The target is a peptidase M15C domain-containing protein from unclassified Microviridae, and the sequence used may be just one domain of it. The binding site is made largely of loops, with contributions from strands and helices, and mixes aromatic and charged side chains.

Target sequence: MRAPFAPPNDARANLRSLQDMDFLKTRKYEEQQWRATRKGGHLLIVEFEKAFIKRLKEEGIPAFCHAMVRTKEDQRAAFKGGFSNFDGSQPFVHEHCAIDVIHSIYGWNMSRSQWLIFGHLGKEVAKMREIDIVWGGDWRSKRWPEGDPAHWELANWRERALEVLR

The binder is a nanobody (VHH) that starts as: QVQLVESGGGLVQPGGSLRLSCAASGRDGNFNFFSALAWFRQAPGQGLEAVATIRTGDGATYYADSVKGRFTISRDNSKNTLYLQMNSLRAEDTAVYYCAAKGGPRSPFEYWGQGTLVTVSS

The two are predicted to dock like this:
């Protein structure tokens, strides 16, 4: 039985700031749902993505999957002096088992408190569907003090990515 | 889906200043849809060098040692424009300068402009 998300009073303003029922009815919102390439993604991350977006919509929060599968060419444009936590010669294997989900309007420009609403709802979805998920918002560090809060990945992505490559 | 266009390059004498601009357009041309924006440069016969980056969420900046104190990266969200203010220019700053953007923090820079030439000549 699914109940509405009922945050504490001090978090209600953050929830309201993410809600936009009118935007959810727009063609722009519908177009955003086709943004990411899902072909080549592991079945579990695709299932998680769809359920998570639906759960956010049920709370009145417009959001979309910005990225799922990245090409080798994008990975080879790698930047010296690094915003990547992978030194990887094979980073696209990880991408078969990971997604970025961002707000339809604010994109990446959200406070930590707003991202925690995404974190809570995504973890709820993963638990309900029995998907072992890891949320990048928990990876706080000196270089990325808010972590990677749009990022979600399967817990055993190295093994599961190999399941997709063939 | 996103187009990045640099402008403001040109010829300048050593010690001079120049400001580069990068405008984003297209369906995904909203800089909030990228976790970080950056300026890269490529001098003749050299590889790409990262010059400066800015995170869109909190505005934090990072600079290559070779430009610290001389260059400033900034953005104007209302104009959807990224800037590089370059002061105290030196001959070794001569390069093609590229605007770039990345999706998530752990993604490579996937989106690139065509570049603008800066020549610093005495």
């Amino acid at each position: 039985m699914r109940a509405p998300f009922a945050p504490p009073n001090d978090a209600r303003a953050n929830l309201r700031s993410l809600q936009d029922m009118d935007f959810l009815k727009t063609r722009k919102y519908e177009e955003q749902q086709w943004r990411a390439t899902r072909k080549g993604g592991h079945l579990l991350i695709v299932e998680f993505e769809k359920a998570f977006i639906k759960r956010l919509k049920e709370e009145g929060i417009p959001a979309f999957c910005h990225a799922m599968v990245r090409t080798k060419e994008d990975q080879r444009a790698a930047f010296k002096g690094g915003f990547s936590n992978f030194d990887g010669s094979q980073p696209f294997v990880h991408e078969h088992c990971a997604i970025d989900v961002i707000h339809s309007i604010y994109g990446w420009n959200m406070s930590r408190s707003q991202w925690l609403i995404f974190g809570h709802l995504g973890k709820e979805v993963a638990k309900m569907r029995e998907i072992d998920i890891v949320w990048g918002g928990d990876w706080r560090s000196k270089r990325w003090p808010e972590g990677d809060p749009a990022h979600w990945e399967l817990a055993n992505w190295r093994e599961r990515a190999l399941e997709v490559l063939r | 889906q996103v187009q990045l266009v640099e402008s403001g390059g040109g010829l300048v004498q050593p010690g001079g200043s120049l400001r580069l601009s990068c405008a984003a357009s297209g369906r995904d041309g909203n800089f909030n849809f990228f976790s970080a924006l950056a300026w890269f440069r490529q001098a003749p016969g050299q590889g790409l060098e990262a010059v400066a980056t800015i995170r869109t969420g909190d505005g934090a900046t990072y600079y290559a040692d070779s430009v610290k104190g001389r260059f400033t990266i900034s953005r104007d969200n209302s104009k959807n424009t990224l800037y590089l203010q370059m002061n105290s220019l030196r001959a070794e700053d001569t390069a093609v300068y590229y605007c770039a953007a990345k999706g998530g923090p752990r993604s490579p820079f996937e989106y690139w402009g065509q570049g603008t030439l800066v020549t610093v000549s005495s």

Numbering is sequential along each chain, with no antibody scheme. All structures and outcomes are computed rather than measured, with each effect resting on how a structure prediction model rates the interface. Each design is made from the running best, initially the starting nanobody, and compared with it.

## Design 1: G103S

G103S, in CDR3, is computed to be unfavorable. Serine keeps glycine's backbone hydrogen bond to target W108, but the binder shifts and its R106 loses contact with target D148. The loop may need glycine's small size or backbone freedom here.

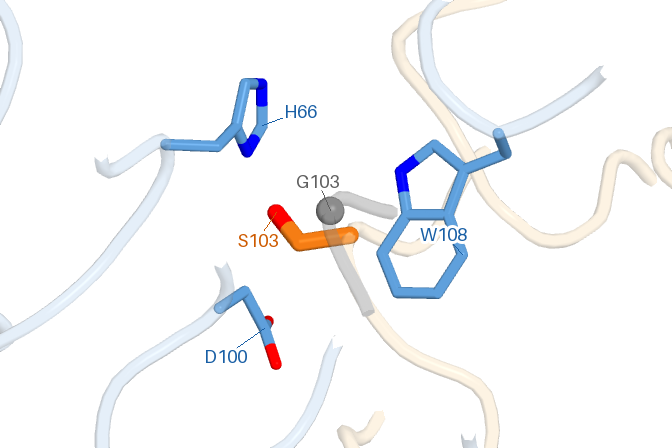
G103S with the old side chain in gray, the new one in orange, and target H66, D100 and W108 in blue. The close-ups each come from a single predicted structure, whose polar contacts are dashed; a bond that most other predictions lack is treated as absent in the text.

## Design 2: F33S+F109A

F33S+F109A, in CDR1 and CDR3, is predicted to diminish binding greatly, and the binder can no longer be placed reliably. Binder F33 originally lies against target F64, I102, S104 and G107, whereas binder F109 only grazes target A77. Removing the ring from that partly hydrophobic patch is the likelier cause, though neither substitution is tested alone.

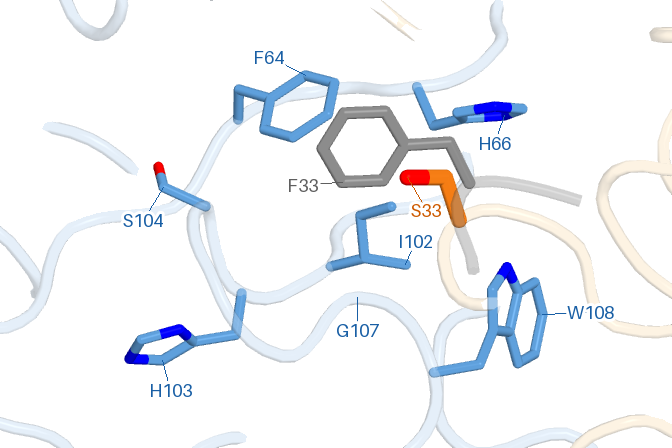
F33S with target F64, H66, I102, S104 and G107.

## Design 3: S35L+G104K

S35L+G104K, in CDR1 and CDR3, is expected to hurt. Where glycine makes little contact, lysine forms salt bridges with target D100 and D148 and a hydrogen bond to H151. However, leucine loses most of serine's contact with target W108, and as the binder shifts, its N32 loses a backbone hydrogen bond to that tryptophan. The new charge pairs apparently do not repay the disruption.

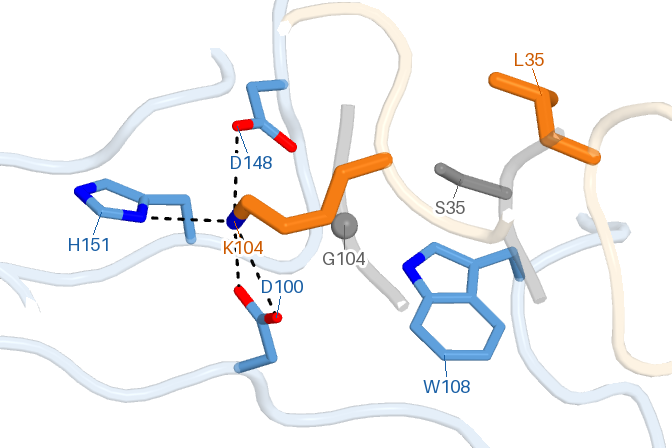
S35L+G104K with target D100, W108, D148 and H151.

## Design 4: S35I

S35I, in CDR1, is computed to be highly unfavorable. The original serine rests against target W108, while isoleucine yields no dependable model of the complex. A bulkier, branched side chain probably fits poorly beside the ring.

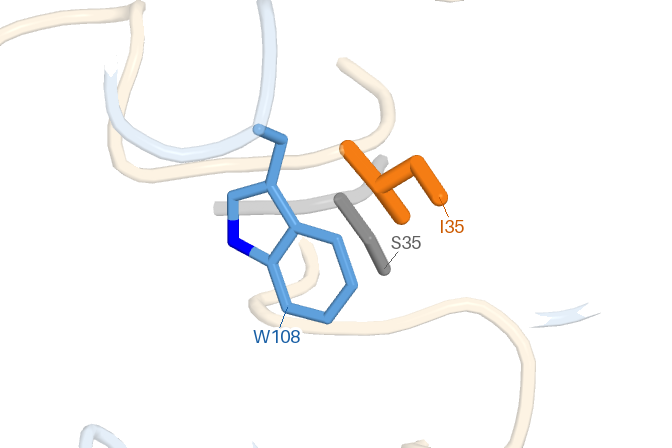
S35I with target W108.

## Design 5: R55G+S107T

R55G+S107T, in CDR2 and CDR3, is predicted to diminish binding. Glycine gives up arginine's hydrogen bond to the backbone of target R143 and its packing against W144. Threonine touches target R70 without serine's hydrogen bond, and the binder moves. Either loss could be responsible.

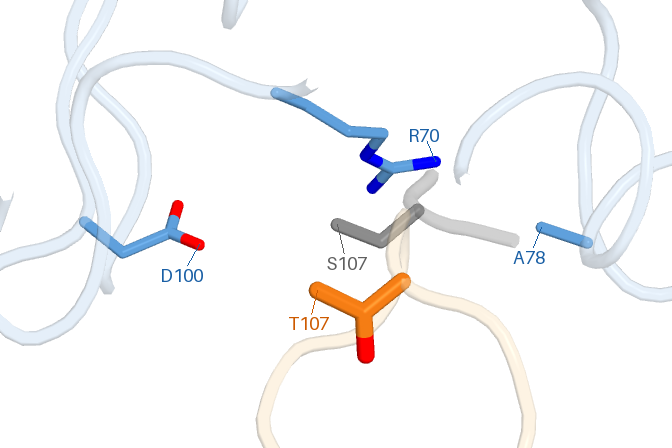
S107T with target R70, A78 and D100.

## Design 6: Y62F+G103S+R106K

Y62F+G103S+R106K, spanning CDR2 and CDR3, is expected to hurt badly, leaving the binder's position uncertain. In the running best, Y62 has no lasting contact, G103 bonds to target W108, and R106 lies against target W139 and D148. G103S is less damaging alone, so the other substitutions probably add to the cost, perhaps because lysine lacks arginine's flat guanidinium group.

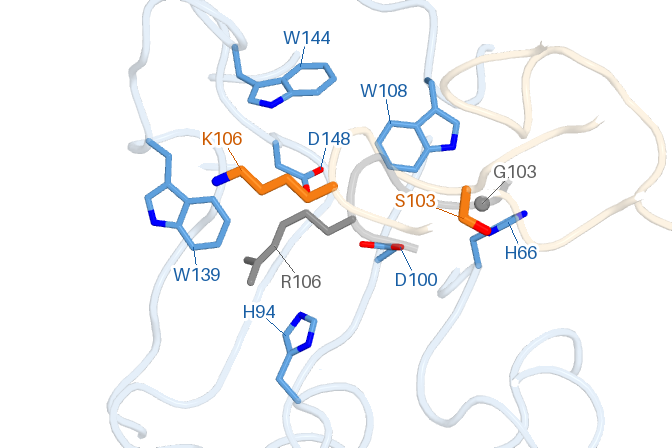
G103S+R106K with target H66, W108, W139 and D148.

## Design 7: A60S+G103S+S107G

A60S+G103S+S107G, also in CDR2 and CDR3, is computed to be unfavorable. Binder position 60 has no stable contact before or after, and position 103 keeps its bond to target W108. Glycine at 107 loses the hydrogen bond to target R70, and a shift brings binder R27 near the likewise positive target R35. G103S by itself could account for the decline.

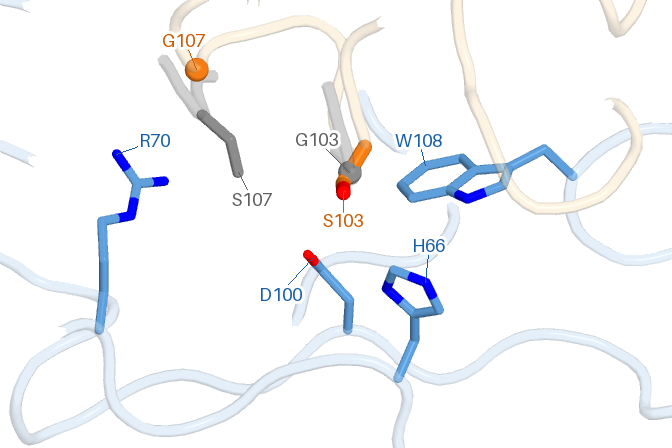
G103S+S107G with target H66, R70, D100 and W108.

## Design 8: F33L+P105H+R106V

F33L+P105H+R106V, in CDR1 and CDR3, is predicted to diminish binding. Leucine still meets target F64 and I102, but loses phenylalanine's contacts with target S104 and G107 and its backbone bonds to H66 and W108. Histidine trades proline's contact with target W108 for a backbone bond to D148, while valine scarcely reaches arginine's partners, target W139 and D148. The smaller side chains at 33 and 106 plausibly cover too little surface.

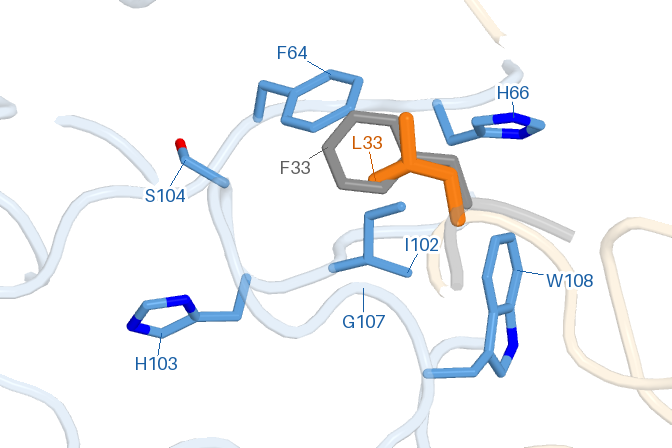
F33L with target F64, I102, S104, G107 and W108.

## Design 9: N32P+F33L+E110T

N32P+F33L+E110T, in CDR1 and CDR3, is expected to hurt severely, and no trustworthy binding arrangement emerges. Binder N32 normally bonds backbone to backbone with target W108, a pairing that proline's rigid ring and missing amide hydrogen could disturb. Threonine cannot replace glutamate's salt bridge with target R70, and leucine removes the ring beside target F64. Their costs cannot be separated.

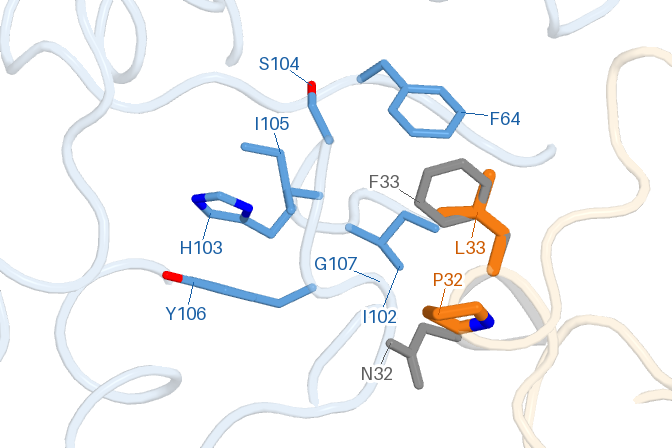
N32P+F33L with target F64, I102, S104, Y106 and G107.

## Design 10: N30L+R55Y+P108I

N30L+R55Y+P108I, one substitution per CDR, is computed to be strongly unfavorable, with the complex too uncertain to interpret. Beforehand, binder N30 and P108 only brush target I105 and A78, respectively. Binder R55 engages target R143 and W144, making its replacement a plausible but unproven cause.

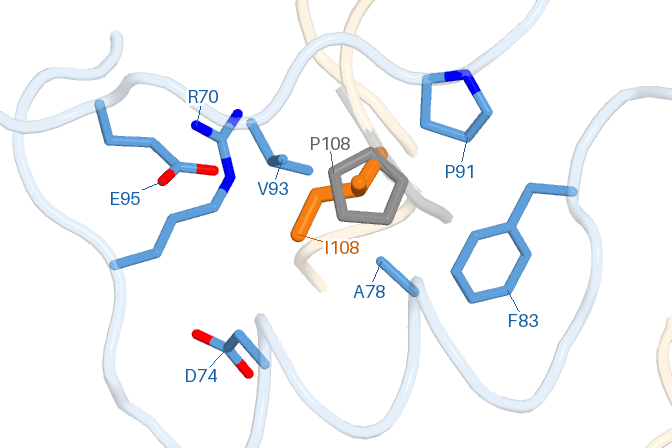
P108I with target R70, D74, A78 and F83.

## Design 11: S107G

S107G alone, in CDR3, is expected to hurt. Serine's hydrogen bond to target R70 gives way to faint contact, although binder P108 now leans on that arginine. A side chain that engages target R70 seems useful here. The starting nanobody remains the running best.

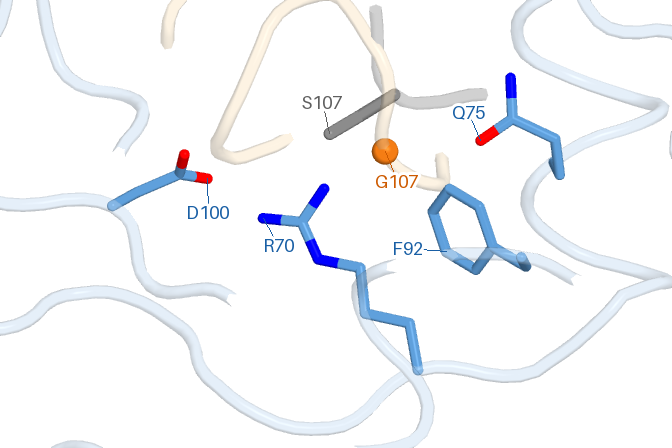
S107G with target R70, Q75, F92 and D100.

## Design 12: D58Y+P105D

D58Y+P105D, in CDR2 and CDR3, is predicted to boost binding greatly and becomes the running best. Binder D58 hardly reaches the target, whereas tyrosine lies against target S111, R112, W115, E146 and P149 and hydrogen-bonds to the E146 backbone. Aspartate at 105 keeps proline's contacts with target W144 and D148, loses W108, and puts two negative charges close together. The binder shifts, and its R106 leaves target W139 and D148. Tyrosine's broad contact is the likelier source of the gain, but no design separates the pair.

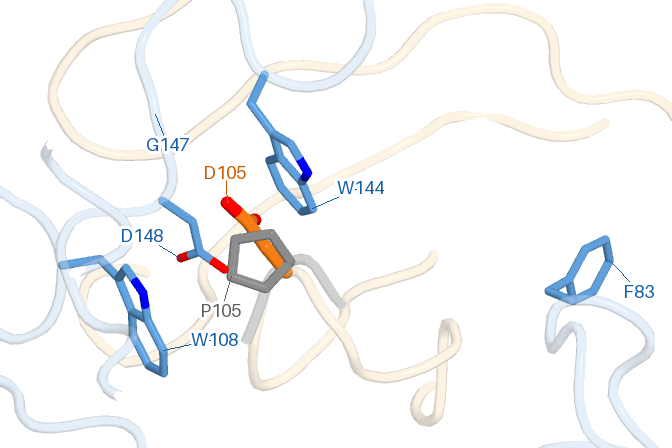
P105D with target W108, W144, G147 and D148.

## Design 13: N32S+S35G+S107R

N32S+S35G+S107R, in CDR1 and CDR3, is computed to be very unfavorable. Serine at 32 retains the backbone bond to target W108 but drops asparagine's contacts with target Y106 and N109. Glycine at 35 loses most of the packing against target W108. Arginine reaches target A67 but sits near the positive R70, so repulsion may compound the thinner CDR1 contact.

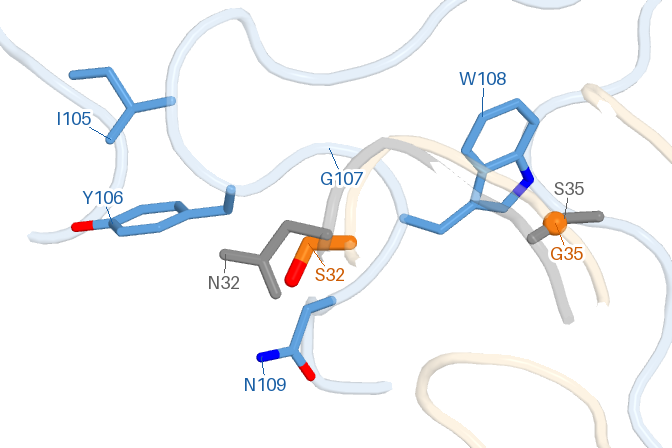
N32S+S35G with target Y106, W108 and N109.

## Design 14: R106W

R106W, in CDR3, is computed to be roughly neutral and is not carried forward. In the running best, arginine touches target H94 and H151 and forms a salt bridge with E95. Tryptophan adds packing against target F86, W139 and W144 and hydrogen bonds to R70, D148 and H151. Losing the salt bridge and binder A60's bond to target E146 may offset those gains.

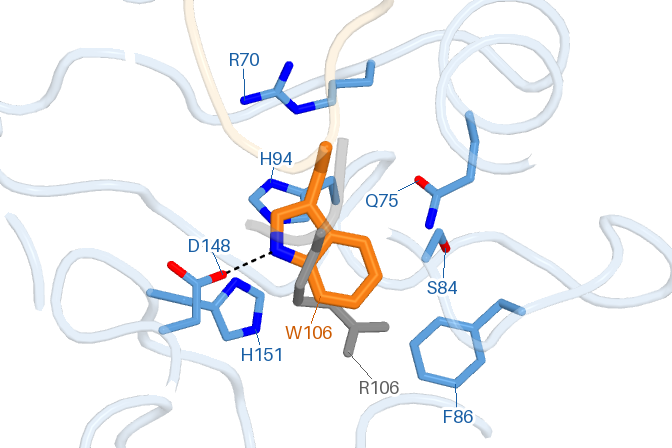
R106W with target R70, F86, H94, D148 and H151.

## Design 15: S107F

S107F, in CDR3, is expected to help, and it joins D58Y+P105D in the running best. Serine by now only skims target R70, while phenylalanine settles against both A67 and R70. An aromatic face can pair well with arginine, which may explain the gain. Elsewhere, CDR3 adds hydrogen bonds to target H66, A67 and M68, though CDR1 loses some contact.

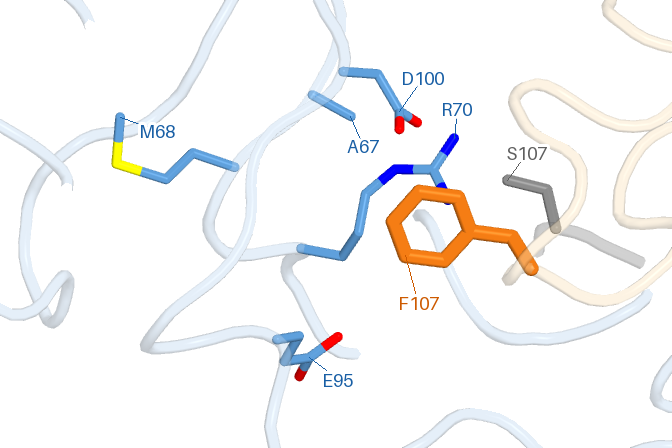
S107F with target A67, M68 and R70.

## Design 16: G57N+A60S+R106W

G57N+A60S+R106W, in CDR2 and CDR3, is predicted to boost binding, and all three are kept. Asparagine replaces glycine's faint contacts with packing against target W115 and P149 and a hydrogen bond to W115. Serine bonds to target E146, as alanine's backbone does beforehand.

Tryptophan gives up arginine's current partners, including a salt bridge with target D100. It nestles against target V93, H94, W139, W144 and H151, a largely aromatic cluster suited to its ring, and bonds to D148 and H151 as the binder shifts. Since R106W is neutral in design 14, the gain may come from the CDR2 substitutions, from having binder F107 alongside, or both.

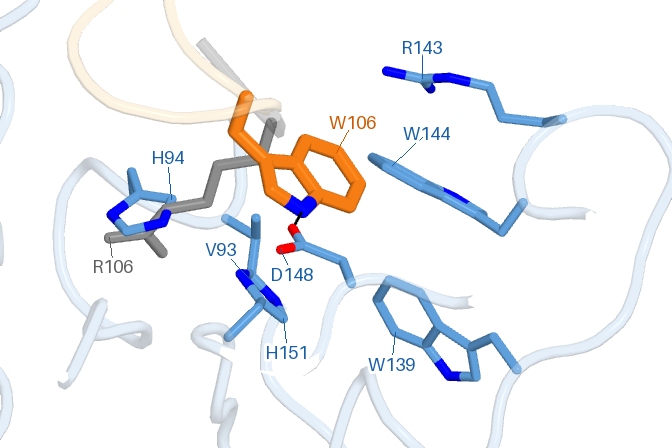
R106W with target V93, H94, W139, W144, D148 and H151.

## What the target wants

The overall best is design 16, carrying G57N+D58Y+A60S+P105D+R106W+S107F. It is predicted to bind far better than the start, with a confidently modelled interface.

Its sequence: QVQLVESGGGLVQPGGSLRLSCAASGRDGNFNFFSALAWFRQAPGQGLEAVATIRTNYGSTYYADSVKGRFTISRDNSKNTLYLQMNSLRAEDTAVYYCAAKGGDWFPFEYWGQGTLVTVSS

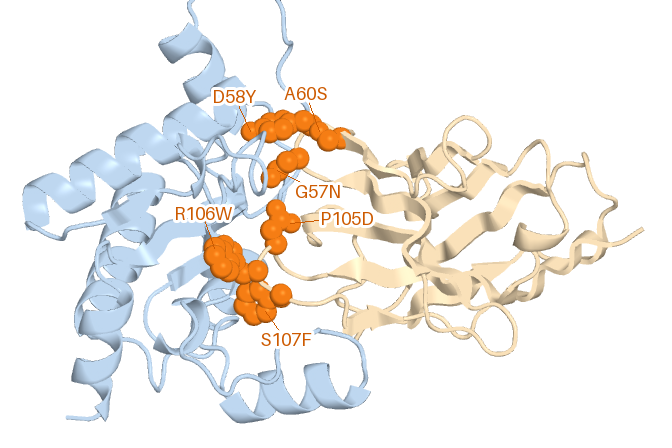
The whole final complex, with the target in pale blue, the binder in pale orange, and side chains that differ from the start as orange spheres.

The predictions favor keeping binder N32, F33 and S35: a backbone pairing with target W108, an aromatic ring by target F64, and a small side chain against target W108. They also favor glycine at binder 103, and the best design retains E110's salt bridge with target R70.

Beyond these, they favor aromatic side chains, most clearly binder F107 against target A67 and R70. Binder Y58 by target W115 and binder W106 by target W139 and W144 are favored only in combinations. So are the binder's polar N57 and S60, which join its R55 in holding target W115 and the loop around E146. Binder D105 has no demonstrated benefit of its own.

The predictions disfavor serine at binder 103, isoleucine at 35 and glycine at 107. With less certainty, combined substitutions also argue against shrinking binder F33, replacing its R55, putting proline at 32, or placing a positive charge at 107 beside target R70.